# Tuning an antibody against a DUF7683 domain

The target is a DUF7683 domain-containing protein from a Pyrinomonadaceae bacterium.

Target sequence: MSNSQITETISATPGVALVERVMTVFDNETERLVTEYPLDSFDLKDFKHQFAVTDDDDPLMYNVYPVAPKDGGFVSKYLNGEVVFDFDKNAYFIECYDAG

Starting antibody Fv, heavy and light chains, each numbered sequentially: VH: DVQLVESGGGLVQPGGSRKLSCAASGFDFDSYNMHWVRQAPEMGLEWVAYIRHLLDRQYYGDTVKGRFTISRDNPKNTLFLQMTSLRSEDTAMYYCAREGEYTRKGGRHFEYWGQGTSVTVSS VL: NIMLTQSPSSLAVSAGERVTMSCKSTQSLYEKYYKKNYLAWYQQKPGQSPKLLIYWASTRHSGVPDRFTGSGSGTDFTLTINSVQPEDLAVYYCHQSFLGHTFGGGTKLEIK

The two are predicted to dock like this:
Amino acid sequence: MSNSQITETISATPGVALVERVMTVFDNETERLVTEYPLDSFDLKDFKHQFAVTDDDDPLMYNVYPVAPKDGGFVSKYLNGEVVFDFDKNAYFIECYDAG
Amino acid sequence: DVQLVESGGGLVQPGGSRKLSCAASGFDFDSYNMHWVRQAPEMGLEWVAYIRHLLDRQYYGDTVKGRFTISRDNPKNTLFLQMTSLRSEDTAMYYCAREGEYTRKGGRHFEYWGQGTSVTVSS
Amino acid sequence: NIMLTQSPSSLAVSAGERVTMSCKSTQSLYEKYYKKNYLAWYQQKPGQSPKLLIYWASTRHSGVPDRFTGSGSGTDFTLTINSVQPEDLAVYYCHQSFLGHTFGGGTKLEIK
């Protein structure tokens, strides 16, 4: 189960280290990590466009990017299953981990 | 007080297997990411693996990927490292480390370390 | 992969002297959202496990003496000990956690 989901979320770009792309969820009151979701079939170009990421700044989008309410519909396309956004309760971020 | 106590080291032959344990106390174990870091004799530190406290996700260093498995038993406050296909270059002191609390202000440094358990891979 | 290079590999100084040591990264460790460099420093005394000194490049961990100061940003970082004490005899390691986890090779500090 985990291995197949991880395989689907791993972005393989020639000449670039393998990474895992996730959406993290933090509780607004405690500021602690609540959960995280793999981003299935992550498309680097589409995400850079949506989050206004430039090649000069972060060409491989390794930094952290907040998900605003306007971004929810876009990000939902890359989530496996239904995620209900509640921006009053939680903060959401696009993050990148080294997957090996 | 935070304590991390590693065990399960010892002498093992090349190609063999060994399972390390790290007993944790003094904190809410299942709320923290946990790491293994090793140090070969007279050498520097090498990160080995970590396991996230959510979603049972595991990550490995390139030198151990495919041979080592990190796991946790949250009810028993115990972290494990299952090692297989051991090589002489795996000879090291193995430390368990607790990552600082992961919040939306950042994190990822190693706040607490155990005293280590020694693994020697030798014929 | 992000690599860290520490220099010098070793040095010896008299107690009371000021010491600096360098850690250089092959890639920037600055995370722009948090506005923090994901660089930490650890002290390992002989026969002991490592202990956290500095995180986020310049934040002193609780209980670390004021004589330890971290500085730098991006790819170049420095650990400074303003007045070295005999108990500071150790190997000092830098560690990046921006993408994955990497340690530098260490700087061994000896007291004459």

All structures and outcomes here are computed predictions, and none has been measured in an experiment.

## Heavy-chain loops and the target's strands

Should heavy p.Thr103Ile and p.Arg104Leu go into the affinity-maturation round? They are optional, since predicted binding matches that of the baseline, the best design so far.

In CDR-H3, Thr103 only grazes the target, whereas isoleucine rests against target Glu31 and Arg32. Leu104 gives up arginine's hydrogen bond to target Asn28 but keeps its backbone bond to Glu31 and its packing on Phe26 and Phe93. Gains and losses may cancel, and the starting design stays.

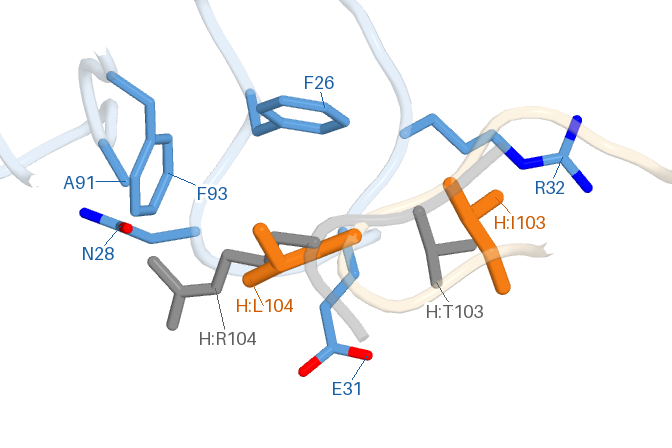
Heavy p.Thr103Ile and p.Arg104Leu near target Phe26, Asn28, Glu31, Arg32 and Phe93, with old side chains gray, new ones orange and target residues blue. Only one of the repeated predictions is pictured each time, with dashes for its possible hydrogen bonds; the description keeps to bonds found in a majority of the models.

Does the candidate with heavy p.Ser31His and p.Arg57Gly retain less affinity than the baseline? No, it is predicted to retain about the same.

Ser31 in CDR-H1 has no stable contact, while histidine hydrogen-bonds to target Arg32. Glycine in CDR-H2 removes the salt bridge between Arg57 and target Glu20. Either one change offsets the other or neither matters much, and neither is kept.

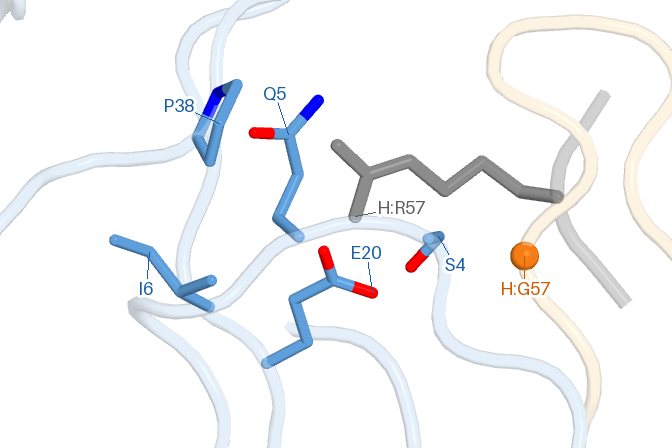
Heavy p.Arg57Gly with target Glu20 and Pro38.

## CDR-L3 and the interface edges

Is this binder improved by light p.Gly100Asn? It appears not, as predicted binding hardly moves.

Gly100 in CDR-L3 just brushes target Asp98. Asparagine packs against that residue and hydrogen-bonds to it, and light Leu99 adds a backbone bond there. The new bonds may simply replace bonds to water, so glycine stays.

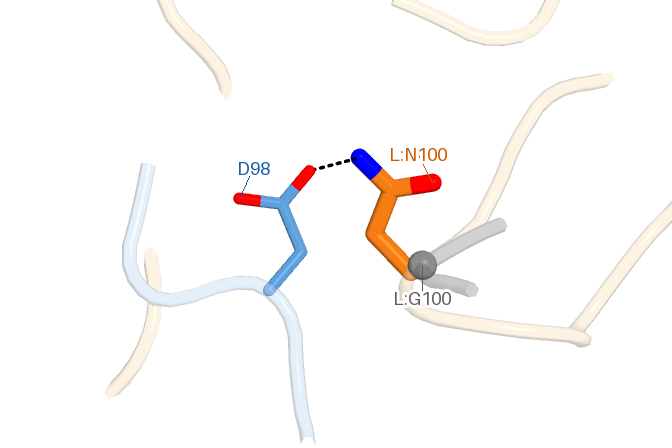
Light p.Gly100Asn beside target Asp98.

Would light p.Gly100Tyr be preferred over the baseline for engaging the target? No, the baseline is predicted to bind better.

Tyrosine reaches much farther than glycine, packing on target Asp98 and hydrogen-bonding to it and to the backbone of Leu18. However, heavy Arg108 loses its salt bridge to target Glu95. Accommodating the ring may disturb neighboring loops, and the swap is dropped.

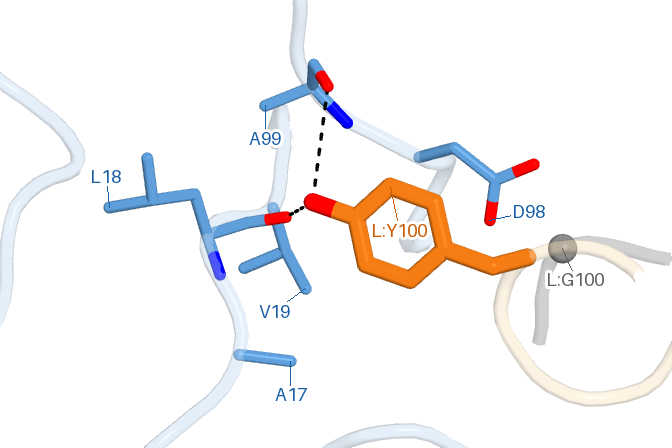
Light p.Gly100Tyr with target Leu18, Val19 and Asp98.

Should heavy p.Ser31Ala and light p.Tyr30Arg go forward into maturation? They are optional, because modelled binding seems unaffected.

Neither serine nor alanine at heavy 31 holds a contact, and light 30 in CDR-L1 only skims target Asn63 as tyrosine or arginine. Both positions seem too peripheral for these swaps to count, and the baseline stands.

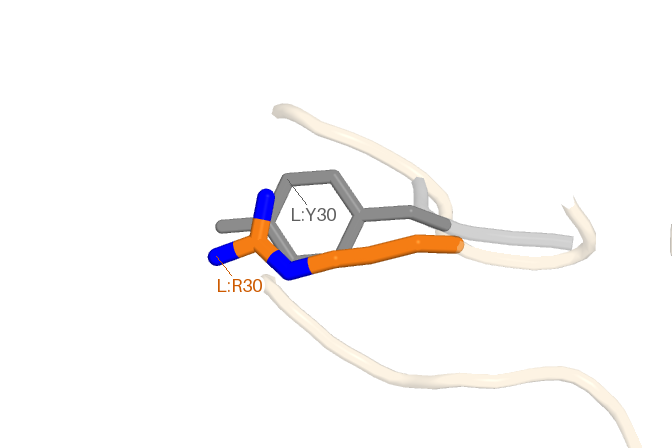
Light p.Tyr30Arg, with no target residue near enough to be drawn.

## CDR-H2 along the target strand

Does heavy p.Leu54Tyr leave the antibody with less affinity? No, the computed affinity is much the same.

Leu54 lies against target Leu33 and Thr35. Tyrosine packs on Val34 and Thr35 and hydrogen-bonds to the Val34 backbone, while heavy His53 takes up contact with Leu33. This looks like an even exchange, and it is not adopted.

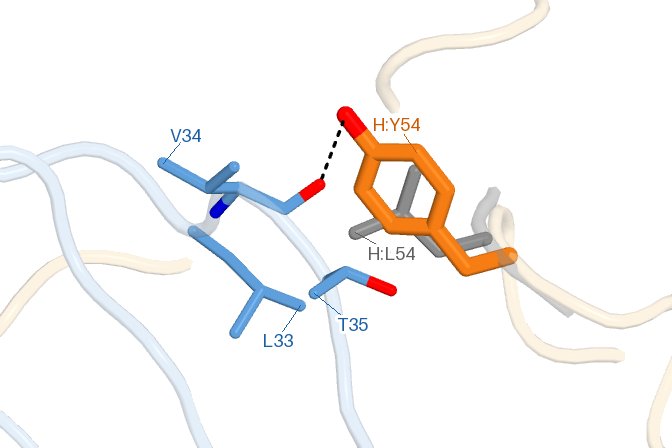
Heavy p.Leu54Tyr with target Leu33, Val34 and Thr35.

Is the binder improved by heavy p.Leu55Arg? It appears so, with stronger binding predicted.

Leu55 presses a nonpolar side chain against the negatively charged target Glu36. Arginine keeps that packing, extends to Pro38 and forms salt bridges with Glu20 and Glu36. Its long, positively charged side chain probably suits this acidic patch better. The candidate becomes the new baseline.

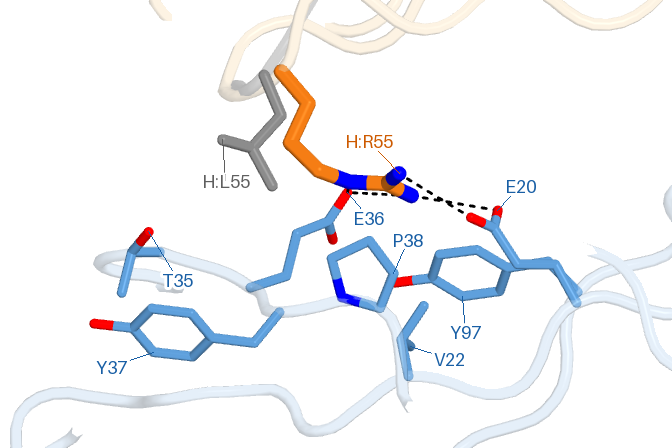
Heavy p.Leu55Arg with target Glu20, Glu36 and Pro38.

## CDR-H3 and the light-chain loops

Would a candidate with heavy p.Tyr102Asn and light p.Tyr33Phe be preferred for engaging the target? No, neither it nor the baseline is predicted to bind better.

Asn102 loses tyrosine's packing on target Phe26 and its hydrogen bond to Glu95, but keeps the packing and backbone bond with Leu33. Light Phe33 covers target Val64, Pro66 and Phe93 just as tyrosine does. The heavy-chain ring and the light-chain hydroxyl both look dispensable, though neither swap is kept.

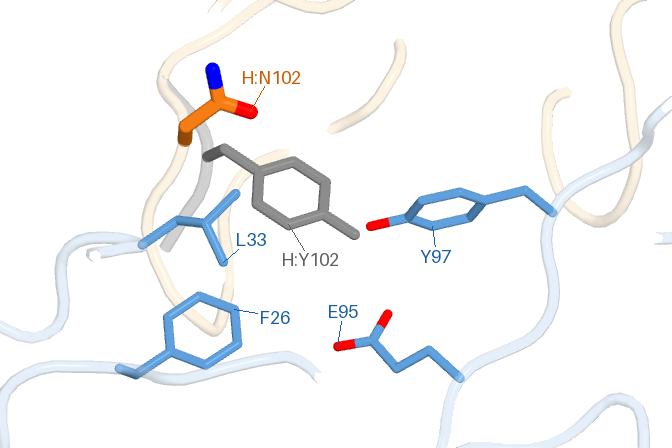
Heavy p.Tyr102Asn with target Phe26, Leu33 and Glu95.

Do heavy p.Ser31Tyr and light p.Tyr33Trp belong in the maturation round? They are optional, with predicted binding about level.

Tyrosine takes heavy 31 from no lasting contact to a glancing one with target Arg32. Light Trp33 sits on the same Val64, Pro66 and Phe93 as before. This hydrophobic patch seems to accept different aromatic rings without rewarding extra size, so the baseline is unchanged.

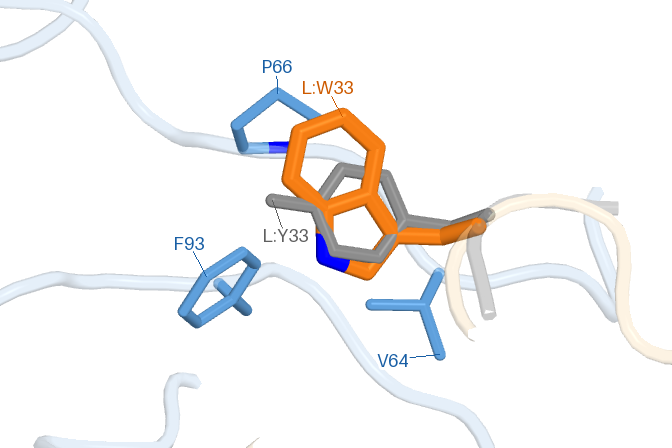
Light p.Tyr33Trp against target Val64, Pro66 and Phe93.

Does the light p.Gly100Thr candidate retain less affinity than the baseline? Yes, it is predicted to retain less, and it is set aside.

Unlike glycine, threonine packs on target Asp98 and hydrogen-bonds to it, while heavy Tyr59 loses its packing on target Tyr97. Asparagine makes similar Asp98 contacts without penalty, so those cannot explain the decline. Perhaps this loop needs a backbone shape that glycine and asparagine adopt more readily than threonine or tyrosine.

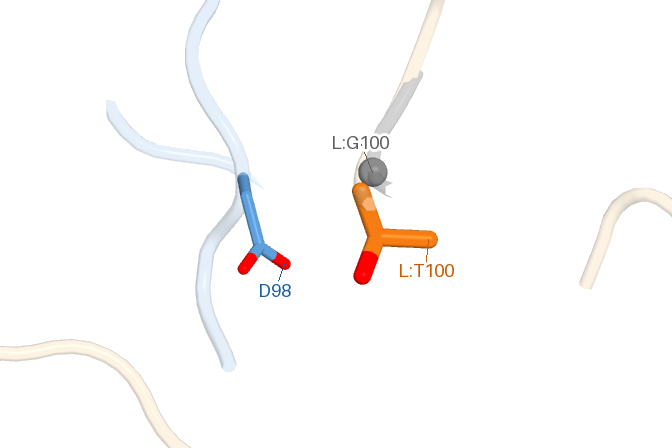
Light p.Gly100Thr beside target Asp98.

## Heavy-chain contacts around target Leu33 and Glu36

Is the binder improved by heavy p.Arg52Tyr? It appears not, for predicted binding worsens.

Arg52 in CDR-H2 forms a salt bridge with target Glu36 and both packs on and hydrogen-bonds to Tyr97. Tyrosine still touches Glu36 and hydrogen-bonds to it, but loses the charge pairing and the hold on Tyr97. A neutral ring seems a poor substitute here, so arginine stays.

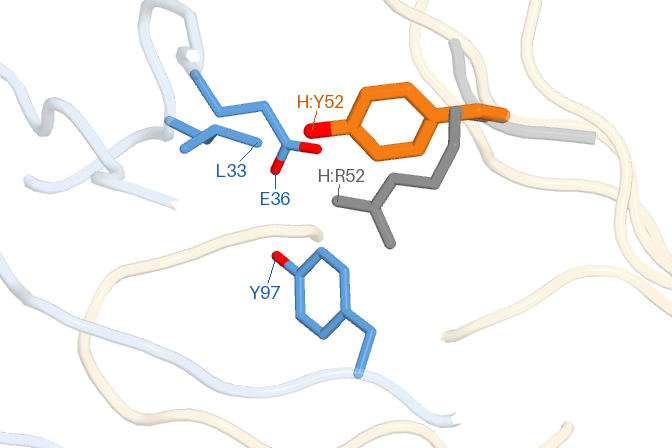
Heavy p.Arg52Tyr with target Leu33, Glu36 and Tyr97.

Would heavy p.Leu54Phe with p.Arg57Gly be preferred over the baseline? No, the baseline is expected to bind better and is retained.

Phe54 keeps leucine's contacts with target Leu33 and Thr35 but trades Val34 for Glu36. Gly57 again removes a salt bridge to target Glu20, and heavy Tyr59 slips off target Tyr97. Since Gly57 is tolerated in an earlier pairing on a different baseline, the loss could come from either swap or their combination.

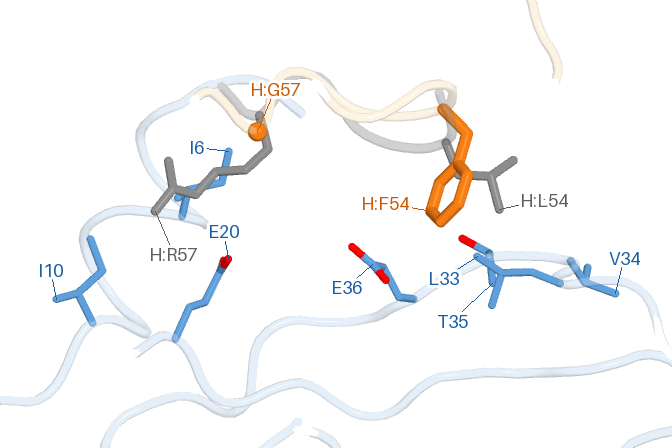
Heavy p.Leu54Phe and p.Arg57Gly with target Glu20, Leu33, Val34, Thr35 and Glu36.

Should heavy p.Leu54Val and p.Tyr102Asp go into the maturation round? Yes, together they seem to boost predicted binding, and this candidate becomes the baseline.

Val54 packs on target Leu33, Thr35 and Glu36, giving up Val34. Asp102, like asparagine earlier, keeps the packing and backbone bond with Leu33 while losing Phe26 and Glu95. Heavy Thr103 also settles against target Glu31.

These contacts do not readily explain the gain, as Phe54 touches the same residues as Val54. Smaller side chains may let the loops seat better, but neither swap can be credited alone.

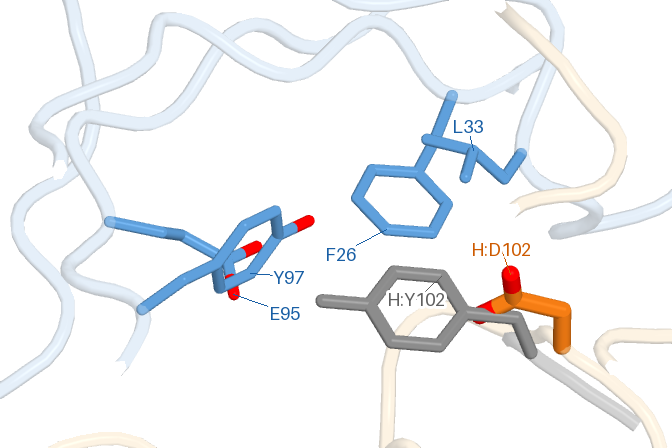
Heavy p.Tyr102Asp with target Phe26, Leu33 and Glu95.

## CDR-L1 and CDR-H2

Does light p.Tyr30Thr cost the antibody affinity? No, the predicted affinity is about the same.

Threonine, like tyrosine and arginine, makes only passing contact with target Asn63. Such different side chains behaving alike suggests that this position contributes little, and Tyr30 remains.

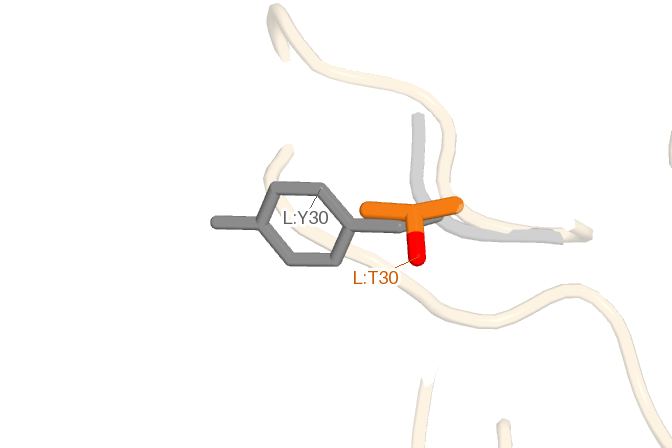
Light p.Tyr30Thr, with no target residue within drawing range.

Is the binder improved by light p.Tyr34Trp? It appears not, since modelled binding is essentially unchanged.

Tyr34 in CDR-L1 rests on target Val64, and tryptophan extends that contact to Phe93. Light Tyr33 already lies against both, which may leave little to gain. The swap is not carried forward.

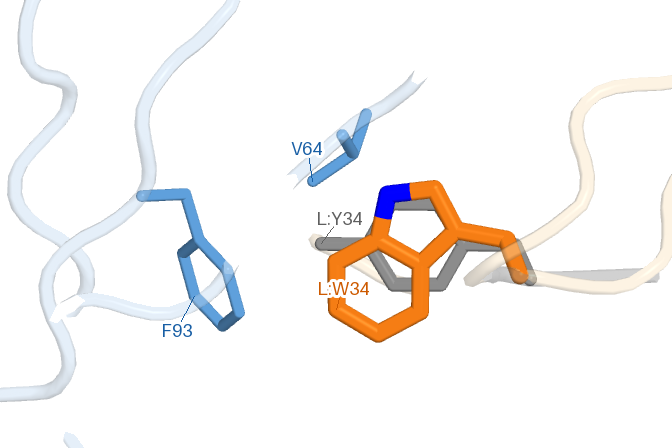
Light p.Tyr34Trp with target Val64 and Phe93.

Would heavy p.Val54Leu with p.Arg55Leu be preferred for engaging the target? No, the baseline is predicted to bind far better.

These swaps restore the starting leucines while leaving Asp102 in place. Position 54 loses contact with target Glu36, and position 55 loses its salt bridges to Glu20 and Glu36. Heavy Tyr59 also stops packing on target Tyr97, Asp98 and Ala99. The drop fits the benefit seen for Arg55 alone, though valine's share cannot be separated out.

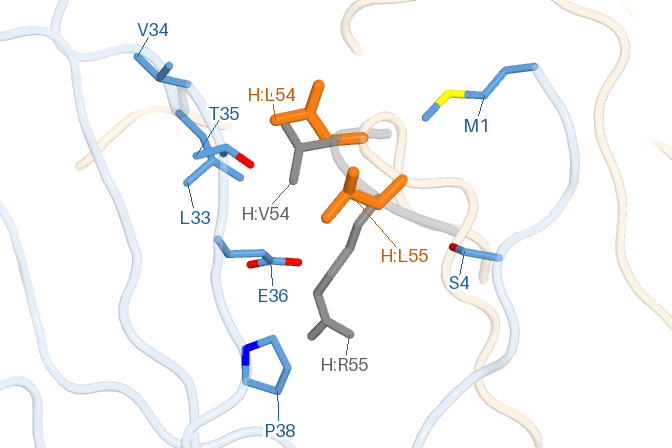
Heavy p.Val54Leu and p.Arg55Leu with target Leu33, Thr35, Glu36 and Pro38.

## What this target wants from a binder

The best design carries heavy p.Leu54Val, p.Leu55Arg and p.Tyr102Asp, with the light chain unchanged. It is predicted to bind far better than the starting antibody, and its interface is modelled with confidence.

Its sequence is: VH: DVQLVESGGGLVQPGGSRKLSCAASGFDFDSYNMHWVRQAPEMGLEWVAYIRHVRDRQYYGDTVKGRFTISRDNPKNTLFLQMTSLRSEDTAMYYCAREGEDTRKGGRHFEYWGQGTSVTVSS VL: NIMLTQSPSSLAVSAGERVTMSCKSTQSLYEKYYKKNYLAWYQQKPGQSPKLLIYWASTRHSGVPDRFTGSGSGTDFTLTINSVQPEDLAVYYCHQSFLGHTFGGGTKLEIK

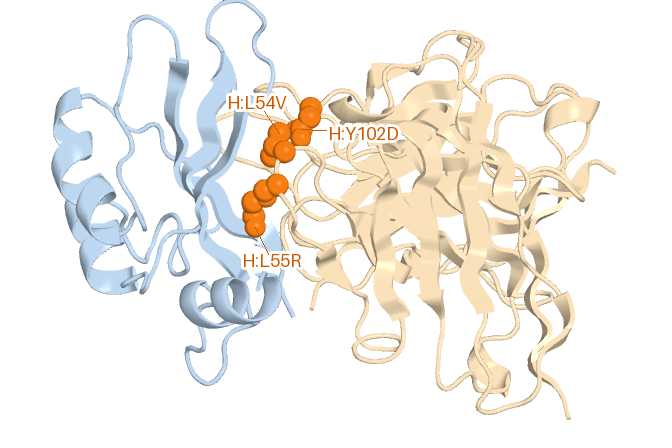
The whole final complex, with the target pale blue, the binder pale orange and side chains that differ from the start shown as orange spheres.

Above all, the predictions favor positive charge facing target Glu20 and Glu36. Arginine at heavy 52 and 55 has the clearest support, with Arg57 and Tyr59 also engaging Glu20. The predictions also favor the compact pair of heavy Val54 and Asp102 around target Leu33. Nearby, heavy Glu101 and Arg108 pair with target Arg32 and Glu95, while Arg104 packs on Phe26 and Phe93, though none of these is tested alone.

On the light chain, position 33 appears content with an aromatic ring over target Val64, Pro66 and Phe93. Light Glu31 and Lys32 hold target Val64, Asn63 and Asp57, and light Phe98 and Leu99 cover target Tyr62. Larger rings at light 33 and 34 bring no predicted gain, nor do the swaps tried at light 30 and heavy 31.

The predictions argue against neutral replacements for heavy Arg52 or Arg55, against combining heavy Phe54 with Gly57, and against threonine or tyrosine at light 100. Extra contacts alone often leave modelled binding no better, so the firmest guide is to match the target's acidic patch while preserving the packing around it.